Mutating a nanobody against an ABM domain-containing protein

The target is an ABM domain-containing protein from Actinomycetes: MSTERHIAIAQYRVKAGGEEKFKDVLRQHSATLRALGLITERPVEVFLGTERKLEGPFFVEIFEWAGGEEAVGLAHTHPQVTALWETIGELCEPRGGKPMFEFVGVAPLSLS

The starting nanobody, numbered sequentially rather than by an antibody scheme, is: EVQLVESGGGLVQAGGSLRLSCVASGIDFSNTIMAWYRQPPGNERDWVATIGRRSIKYADSVKGRFTVSRDNAKNTLYLQMNSLEPEDTATYYCWDQARNIWGQGTLVTVSS

Nothing here is measured in a lab: the structures come from a prediction model, and so does the verdict on each mutation.

1. What happens when the nanobody receives Ser55Val in CDR2 and Gln97Glu in CDR3? The pair is predicted to be severely damaging. In the starting design, Ser55 hydrogen-bonds to the target's Glu86, and Gln97 rests against its Trp85 and Phe101. Valine has no hydroxyl to offer, and glutamate brings a charge to an aromatic surface. Either could matter, but the variant cannot be placed reliably on the target. The starting design remains the parent sequence, the best so far.

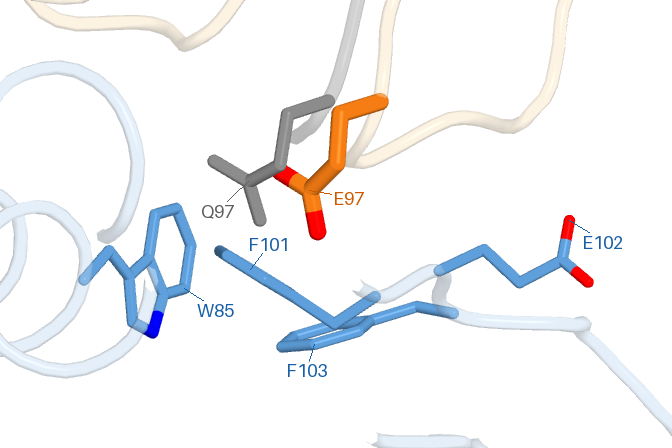
Gln97Glu near the target's Trp85, Phe101, Glu102 and Phe103, with the old side chain in gray, the new one in orange and target residues in blue. The close-ups each come from a single predicted structure, whose polar contacts are dashed; the discussion ignores those that don't recur across predictions.

2. How does the design respond to Ile33Val in CDR1 with Arg99Thr in CDR3? It ranks far lower, and both are dropped. Ile33 lies against the target's Trp85, Met100 and Phe101, while Arg99 forms a salt bridge with its Glu69 and touches Val72. Valine is a carbon smaller than isoleucine, and threonine is short and uncharged. No dependable pose emerges to show which change matters more.

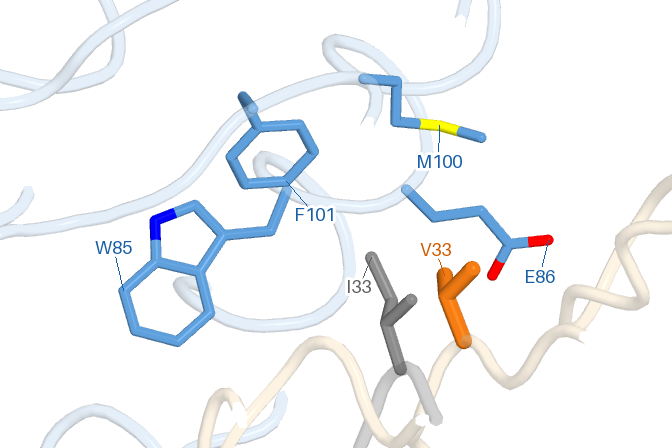
Ile33Val beside the target's Trp85, Glu86, Met100 and Phe101.

3. What comes of Asp28Lys in CDR1 together with Thr50Ser in CDR2? They are predicted to be neutral, so the parent sequence stays. The backbone hydrogen bond from Asp28 to the target's His76 disappears, but the binder's Ser30 gains a bond to that histidine's backbone. Serine at 50 only grazes the target's Met100, as threonine does. Nearby contacts are both gained and lost, and the tolerated charge reversal suggests that position 28 is peripheral.

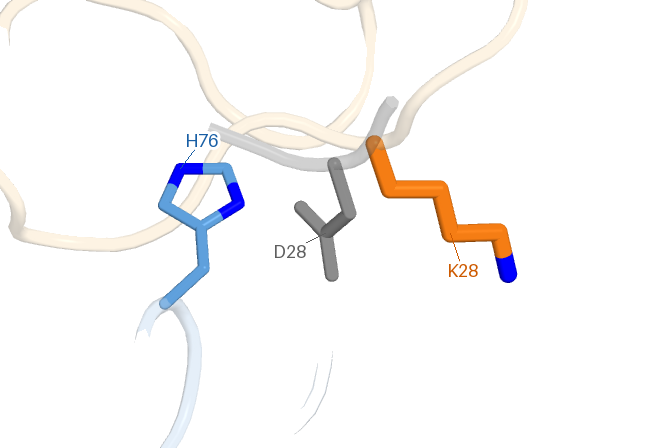
Asp28Lys and the target's His76.

4. Where do Gly52Asn and Arg54Trp, both in CDR2, leave the design? It ranks much lower, and neither is kept. Gly52 hardly meets the target, but Arg54 bonds through its backbone to the target's Glu86, hydrogen-bonds to Thr87 and forms a salt bridge with Glu90. Tryptophan cannot supply a positive charge to this acidic stretch of helix. That is a plausible cause, though asparagine arrives with it and the model finds no convincing arrangement.

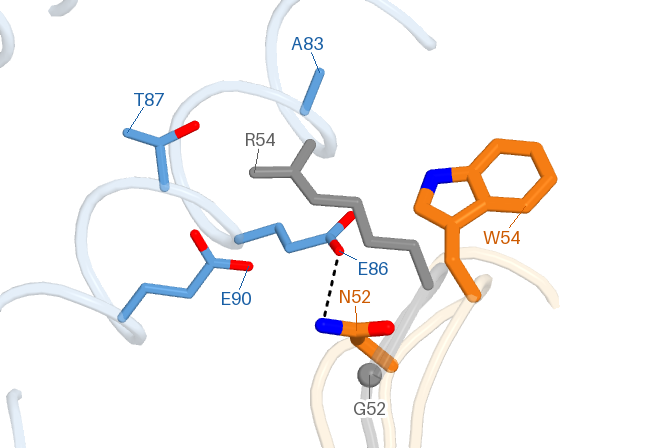
Arg54Trp and Gly52Asn near the target's Ala83, Glu86, Thr87 and Glu90.

5. What does Ile33Phe do on its own? It is predicted to be deleterious and is set aside. Phenylalanine keeps isoleucine's contacts with the target's Trp85, Met100 and Phe101 and adds Glu86. Elsewhere, some packing is gained, but the binder's Asp28 and Arg54 each lose a hydrogen bond, and its Trp95 leaves the target's Pro99. The larger ring may nudge its surroundings out of position, so touching more residues need not mean a better fit.

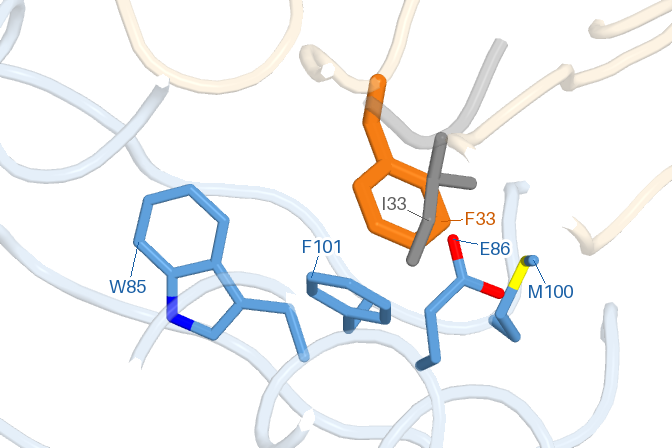
Ile33Phe among the target's Trp85, Glu86, Met100 and Phe101.

6. How do Ser30Gln in CDR1 and Gln97Met in CDR3 fare? Together they are predicted to be highly damaging, and the parent sequence is unchanged. Ser30 has no lasting contact with the target, whereas Gln97 sits against its Trp85 and Phe101, which makes position 97 the likelier suspect. Methionine often suits aromatic neighbors, but it lacks glutamine's polar tip. With two mutations and no trustworthy pose, the cause stays open.

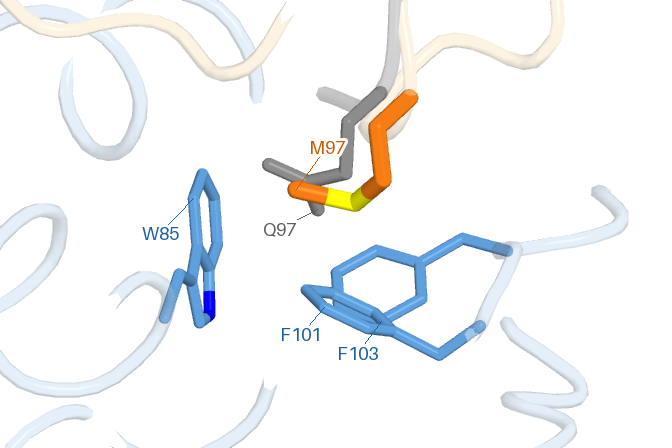
Gln97Met beside the target's Trp85, Phe101 and Phe103.

7. What is the effect of Asn100Gly in CDR3? The variant ranks lower and is discarded. The binder's Asn100 hydrogen-bonds to the target's Glu102 and to the backbone of Phe103, and also leans on that phenylalanine. Glycine gives up both bonds and only brushes Phe103, while contacts from the binder's Asp28, Ile33 and Arg54 also fall away. In this pose, the asparagine seems to fasten CDR3 to the target's strand.

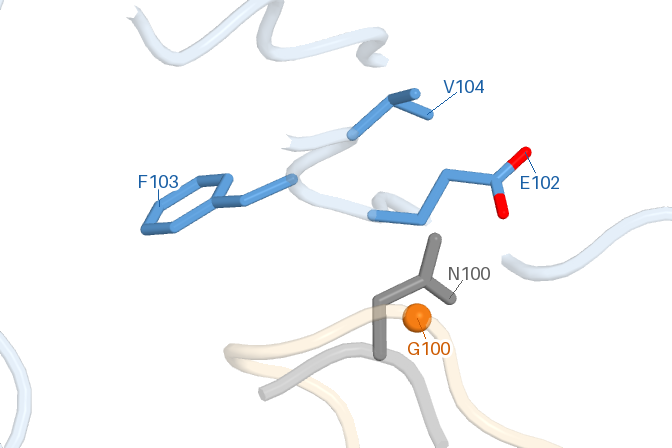
Asn100Gly next to the target's Glu102, Phe103 and Val104.

8. What happens with Gln97Glu alone? It is predicted to be strongly deleterious, with no reliable pose, and is not kept. This round shows that the mutation suffices for a drop like that of round 1, leaving the effect of Ser55Val unknown. Glutamate is nearly the shape of glutamine, so charge is the likely difficulty. While position 97 lies against the target's Trp85 and Phe101, a carboxylate may give up water with little in return.

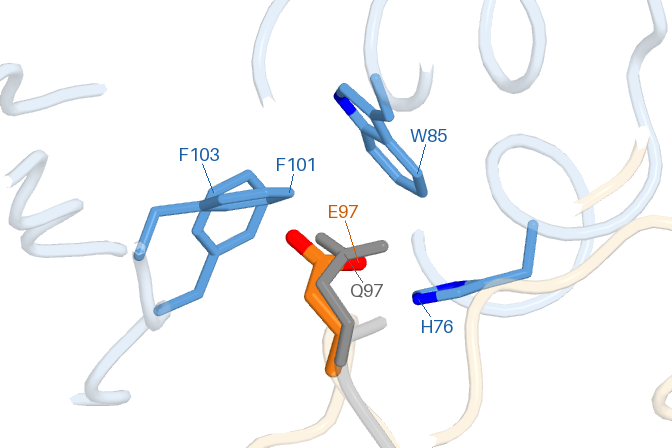
Gln97Glu near the target's His76, Trp85, Phe101 and Phe103.

9. And what of Gln97Tyr? This variant also ranks far below the parent sequence, which stands. Tyrosine might in principle stack with the target's Trp85 and Phe101, yet no credible complex is predicted, perhaps because the ring is too bulky for glutamine's space. On this parent sequence, variants with a charged, a hydrophobic and an aromatic residue at 97 all fare poorly, suggesting that this pose demands a particular size and polarity there.

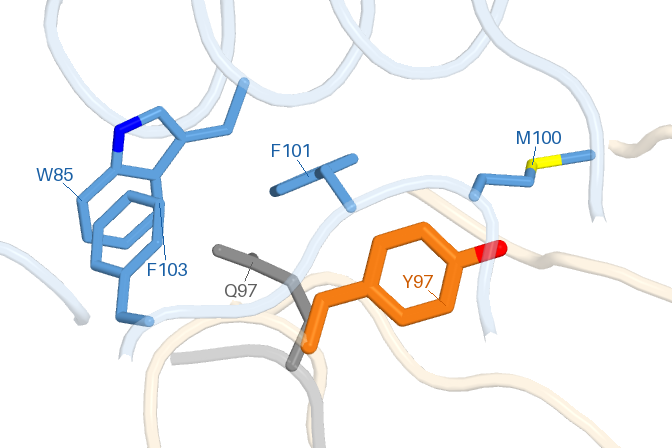
Gln97Tyr near the target's Trp85, Met100, Phe101 and Phe103.

10. What follows from Gly52Val in CDR2 with Ala98Met in CDR3? The pair is predicted to be advantageous and gives a new parent sequence. Where glycine merely skims the target's Glu86, valine packs against Trp85, Glu86 and Phe101. Methionine keeps alanine's contacts with the target's His76 and Trp85 and extends to Trp65 and Phe103. The nanobody settles differently: its Trp47 gains the target's Lys98 and Pro99, while its Ile33 leaves Met100. Both new side chains plausibly fill empty space beside aromatic rings, though their contributions cannot be separated.

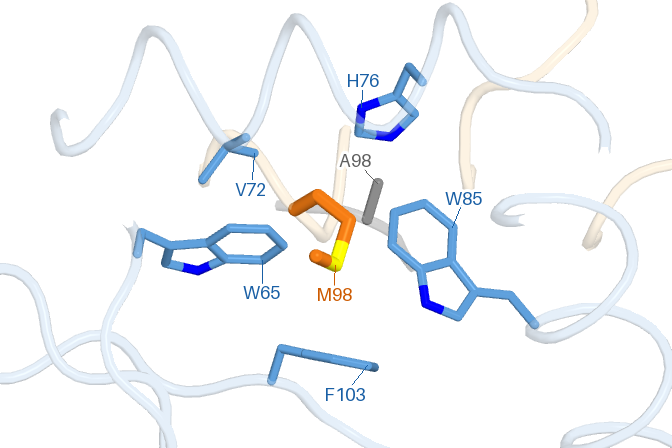
Ala98Met among the target's Trp65, Val72, His76, Trp85 and Phe103.

11. How does this parent sequence take Ile33Tyr and Val52His? The prediction is severely damaging, and both are rejected. Ile33 and Val52 share the target's Trp85 and Phe101, and Val52 also touches Glu86. Two larger, more polar rings may overcrowd a patch that compact hydrocarbon side chains already cover. That reading agrees with Ile33Phe, but there is no dependable pose against which to check it.

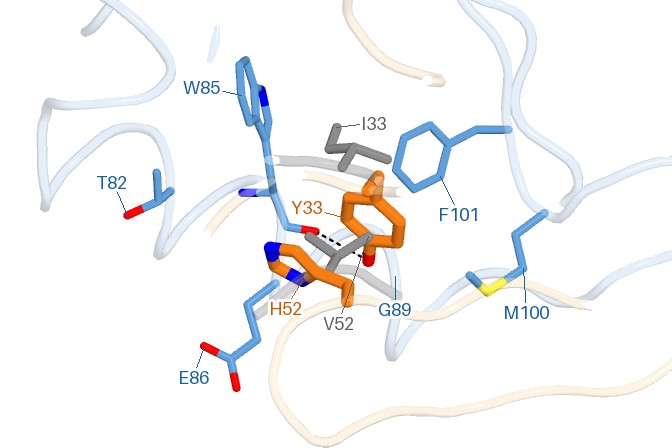
Ile33Tyr and Val52His near the target's Thr82, Trp85, Glu86, Gly89, Met100 and Phe101.

12. What do Arg53Leu and Ile56Leu do in CDR2? The variant ranks much lower and goes no further. Arg53 lies along the target's helix, hydrogen-bonding to Thr82 and the backbone of Pro79 and forming a salt bridge with Glu86. Leucine retains only packing on Thr82 and Glu86, and the binder's Ser55 loses its backbone bond to Glu86. A greasy side chain left against this polar surface may be costly. Position 56 makes no regular target contact with either residue, but could still affect the loop's shape.

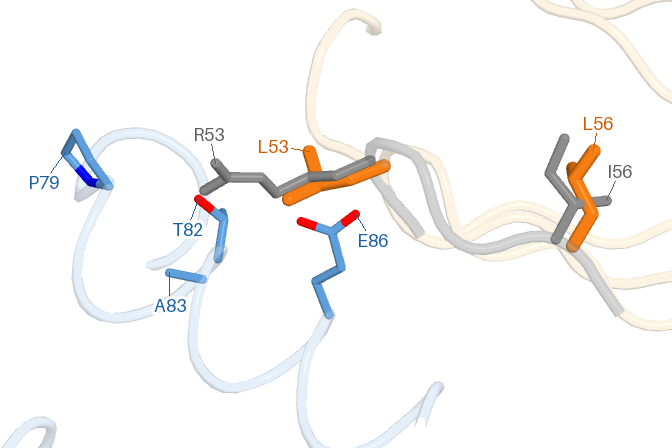
Arg53Leu and Ile56Leu with the target's Pro79, Thr82, Ala83 and Glu86.

13. What does Asp28His change in CDR1? It is predicted to be tolerated, without improving on the parent sequence, which is retained. Asp28 has had no stable contact with the target since the pose moved in round 10, and histidine makes none either. As in round 3, the side chain at this position appears to matter little.

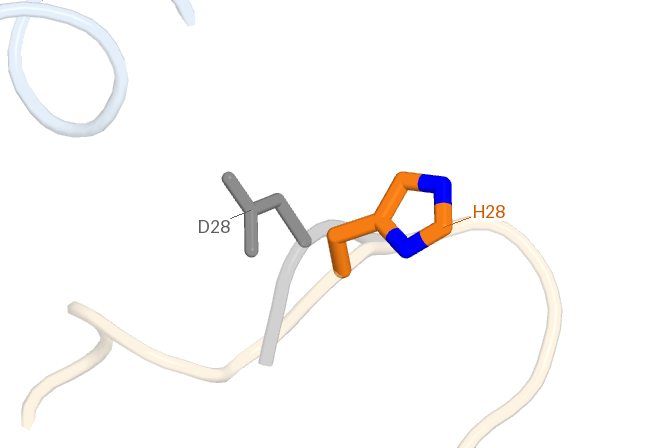
Asp28His, with no target residue close enough to be drawn.

14. What is the result of Asn31Thr in CDR1 with Thr50Lys in CDR2? They are predicted to be strongly deleterious, so neither is carried forward. Asn31 rests on the target's Thr82, and Thr50 now lies against its Met100. The variant with serine at 50 holds its rank in round 3, but lysine is long and charged and may find no room by that methionine. The model cannot place this variant with confidence, and Asn31Thr may share the responsibility.

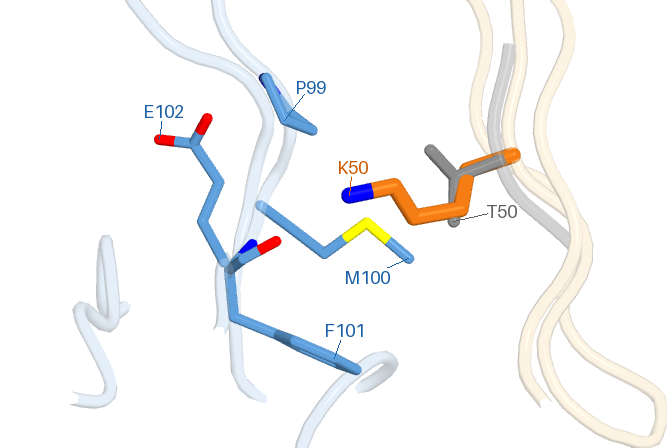
Thr50Lys, laid onto the parent sequence's pose, near the target's Pro99, Met100, Phe101 and Glu102.

15. How do Lys57Gly in CDR2 and Arg99Phe in CDR3 turn out? They are predicted to be beneficial, and the variant becomes the parent sequence. Lys57 has a salt bridge to the target's Glu90 and packs on Pro94 and Met100, but also sits near the like charge of the target's Lys15. Glycine gives up nearly all of this, which may relieve repulsion or crowding. Arg99 touches the target's His76, whereas phenylalanine finds no steady partner. Meanwhile, the binder's Gln97 gains a hydrogen bond to His76, and its Met98 gains the target's Gly73 and Thr77. The benefit may therefore be indirect, and it cannot be assigned to either mutation.

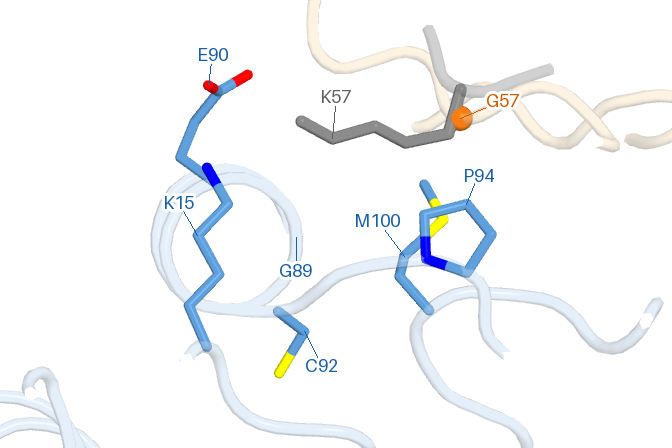
Lys57Gly near the target's Lys15, Gly89, Glu90, Cys92, Pro94 and Met100.

16. What does Gln97Glu do on this parent sequence? It ranks higher and is carried forward, although the same mutation ranks far lower in round 8. The surroundings have changed: Gln97 now lies against the target's His76 and Phe103 instead of Trp85 and Phe101. Glutamate keeps that packing but loses the hydrogen bond to His76, so the contacts do not explain the gain. A carboxylate may simply be more comfortable beside histidine than between two hydrophobic rings. A mutation's effect depends on the design that receives it.

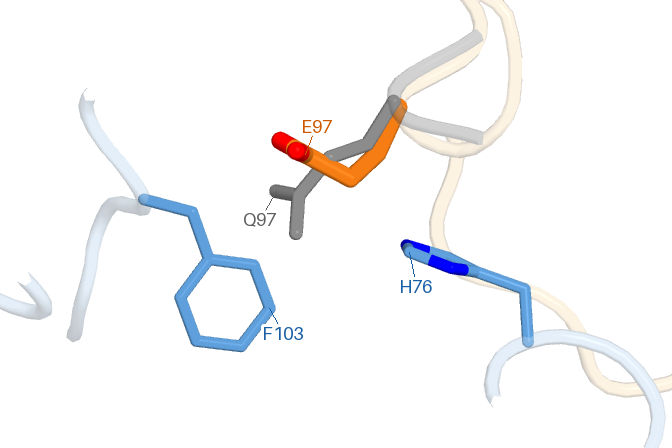
Gln97Glu beside the target's His76 and Phe103.

17. What happens with Thr32Ala in CDR1 and Arg53Gly in CDR2? The combination is predicted to be neutral, and the parent sequence is kept. Position 32 has only glancing contact before and after. Glycine gives up Arg53's hydrogen bond to the target's Thr82 and its salt bridge with Glu86, but the pose adjusts. The binder's Asn31 picks up Thr82 and the backbone of His76, and its Glu97 meets the target's Glu102, perhaps offsetting the losses. Arginine is thus dispensable here, which suggests that the drop in round 12 reflects the incoming leucines or the different parent sequence.

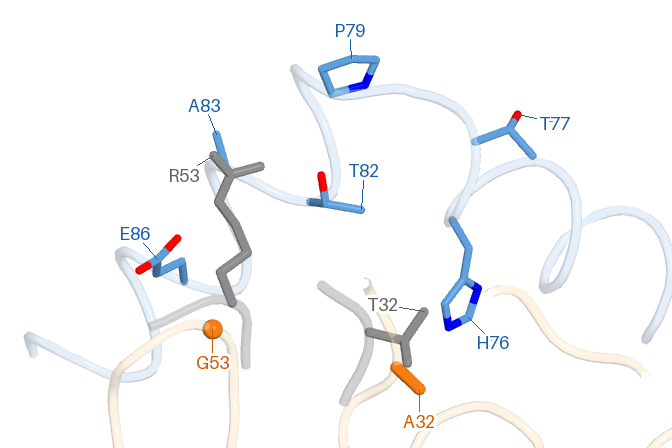
Arg53Gly and Thr32Ala near the target's His76, Thr77, Pro79, Thr82, Ala83 and Glu86.

18. How does the design fare with Thr32His in CDR1 and Gly57Glu in CDR2? It ranks far lower, and both are dropped. Histidine, like threonine, only skirts the target's His76 and Thr77. Glutamate presses on its Pro94 and Met100, placing a charge against a nonpolar loop that glycine hardly reaches. The binder's Ser55 loses its hydrogen bond to the target's Glu90, its Met98 loses Thr77, and other bonds rearrange. Together with round 15, this suggests that long, charged side chains fit poorly at 57, although neither round isolates that position.

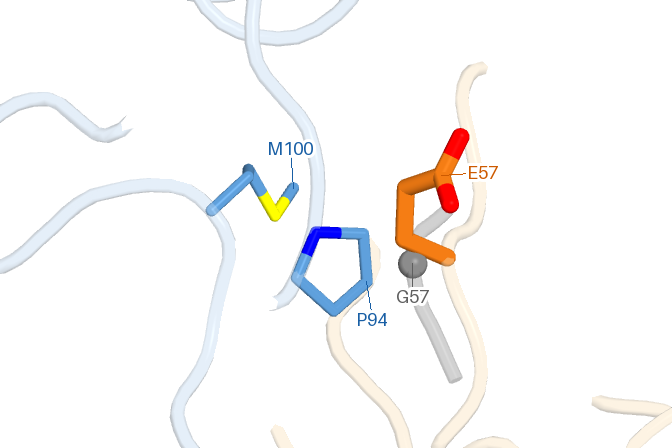
Gly57Glu beside the target's Pro94 and Met100.

19. What comes of Ser55Thr in CDR2 with Met98Asn in CDR3? The pair is predicted to be damaging and is not adopted. Threonine preserves serine's hydrogen bond to the target's Glu90 and trades packing on Glu86 for Gly89. Asparagine touches only the target's His76, where methionine spans Gly73, His76 and Thr77. The shorter, polar side chain covers less of the helix and is the likelier cause, though the two are not tested apart.

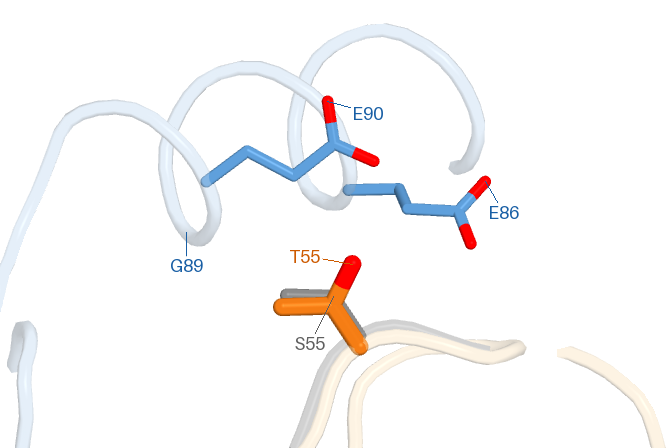
Ser55Thr next to the target's Glu86, Gly89 and Glu90.

The best design overall comes from round 16 and carries Gly52Val, Lys57Gly, Gln97Glu, Ala98Met and Arg99Phe. It ranks far above the starting nanobody, with a confidently predicted interface.

Its sequence is: EVQLVESGGGLVQAGGSLRLSCVASGIDFSNTIMAWYRQPPGNERDWVATIVRRSIGYADSVKGRFTVSRDNAKNTLYLQMNSLEPEDTATYYCWDEMFNIWGQGTLVTVSS

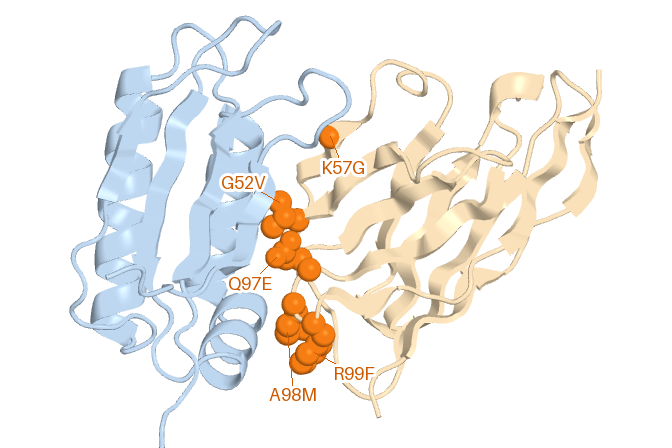
The whole final complex, with the target in pale blue, the binder in pale orange and the side chains that differ from the start as orange spheres.

What, then, does this target want from a binder? The predictions favor compact hydrophobic side chains, the binder's Ile33 and Val52, over the target's Trp85 and Phe101. Beside them, the binder's Thr50 covers the target's Met100, and its framework Trp47 lies on Pro94, Lys98 and Pro99. Along the target's acidic helix, they favor positive charges and hydrogen-bond donors: the binder's Arg53 and Arg54 pair with Glu86, and its Ser55 bonds to Glu90, although Arg53 can be spared when the pose adjusts. In CDR3, they favor a long, flexible, nonpolar Met98 across the target's Gly73, His76 and Thr77. Glutamate is favored at binder position 97 only once that position faces the target's His76 and Phe103.

The predictions argue against rings at binder position 33 and against stripping the side chain from Asn100, at least in the starting pose. On evidence from paired mutations, they also disfavor polar residues at 52 and 98, leucine at 53, tryptophan at 54, and long, charged side chains at 50 and 57. Position 28 appears free to vary.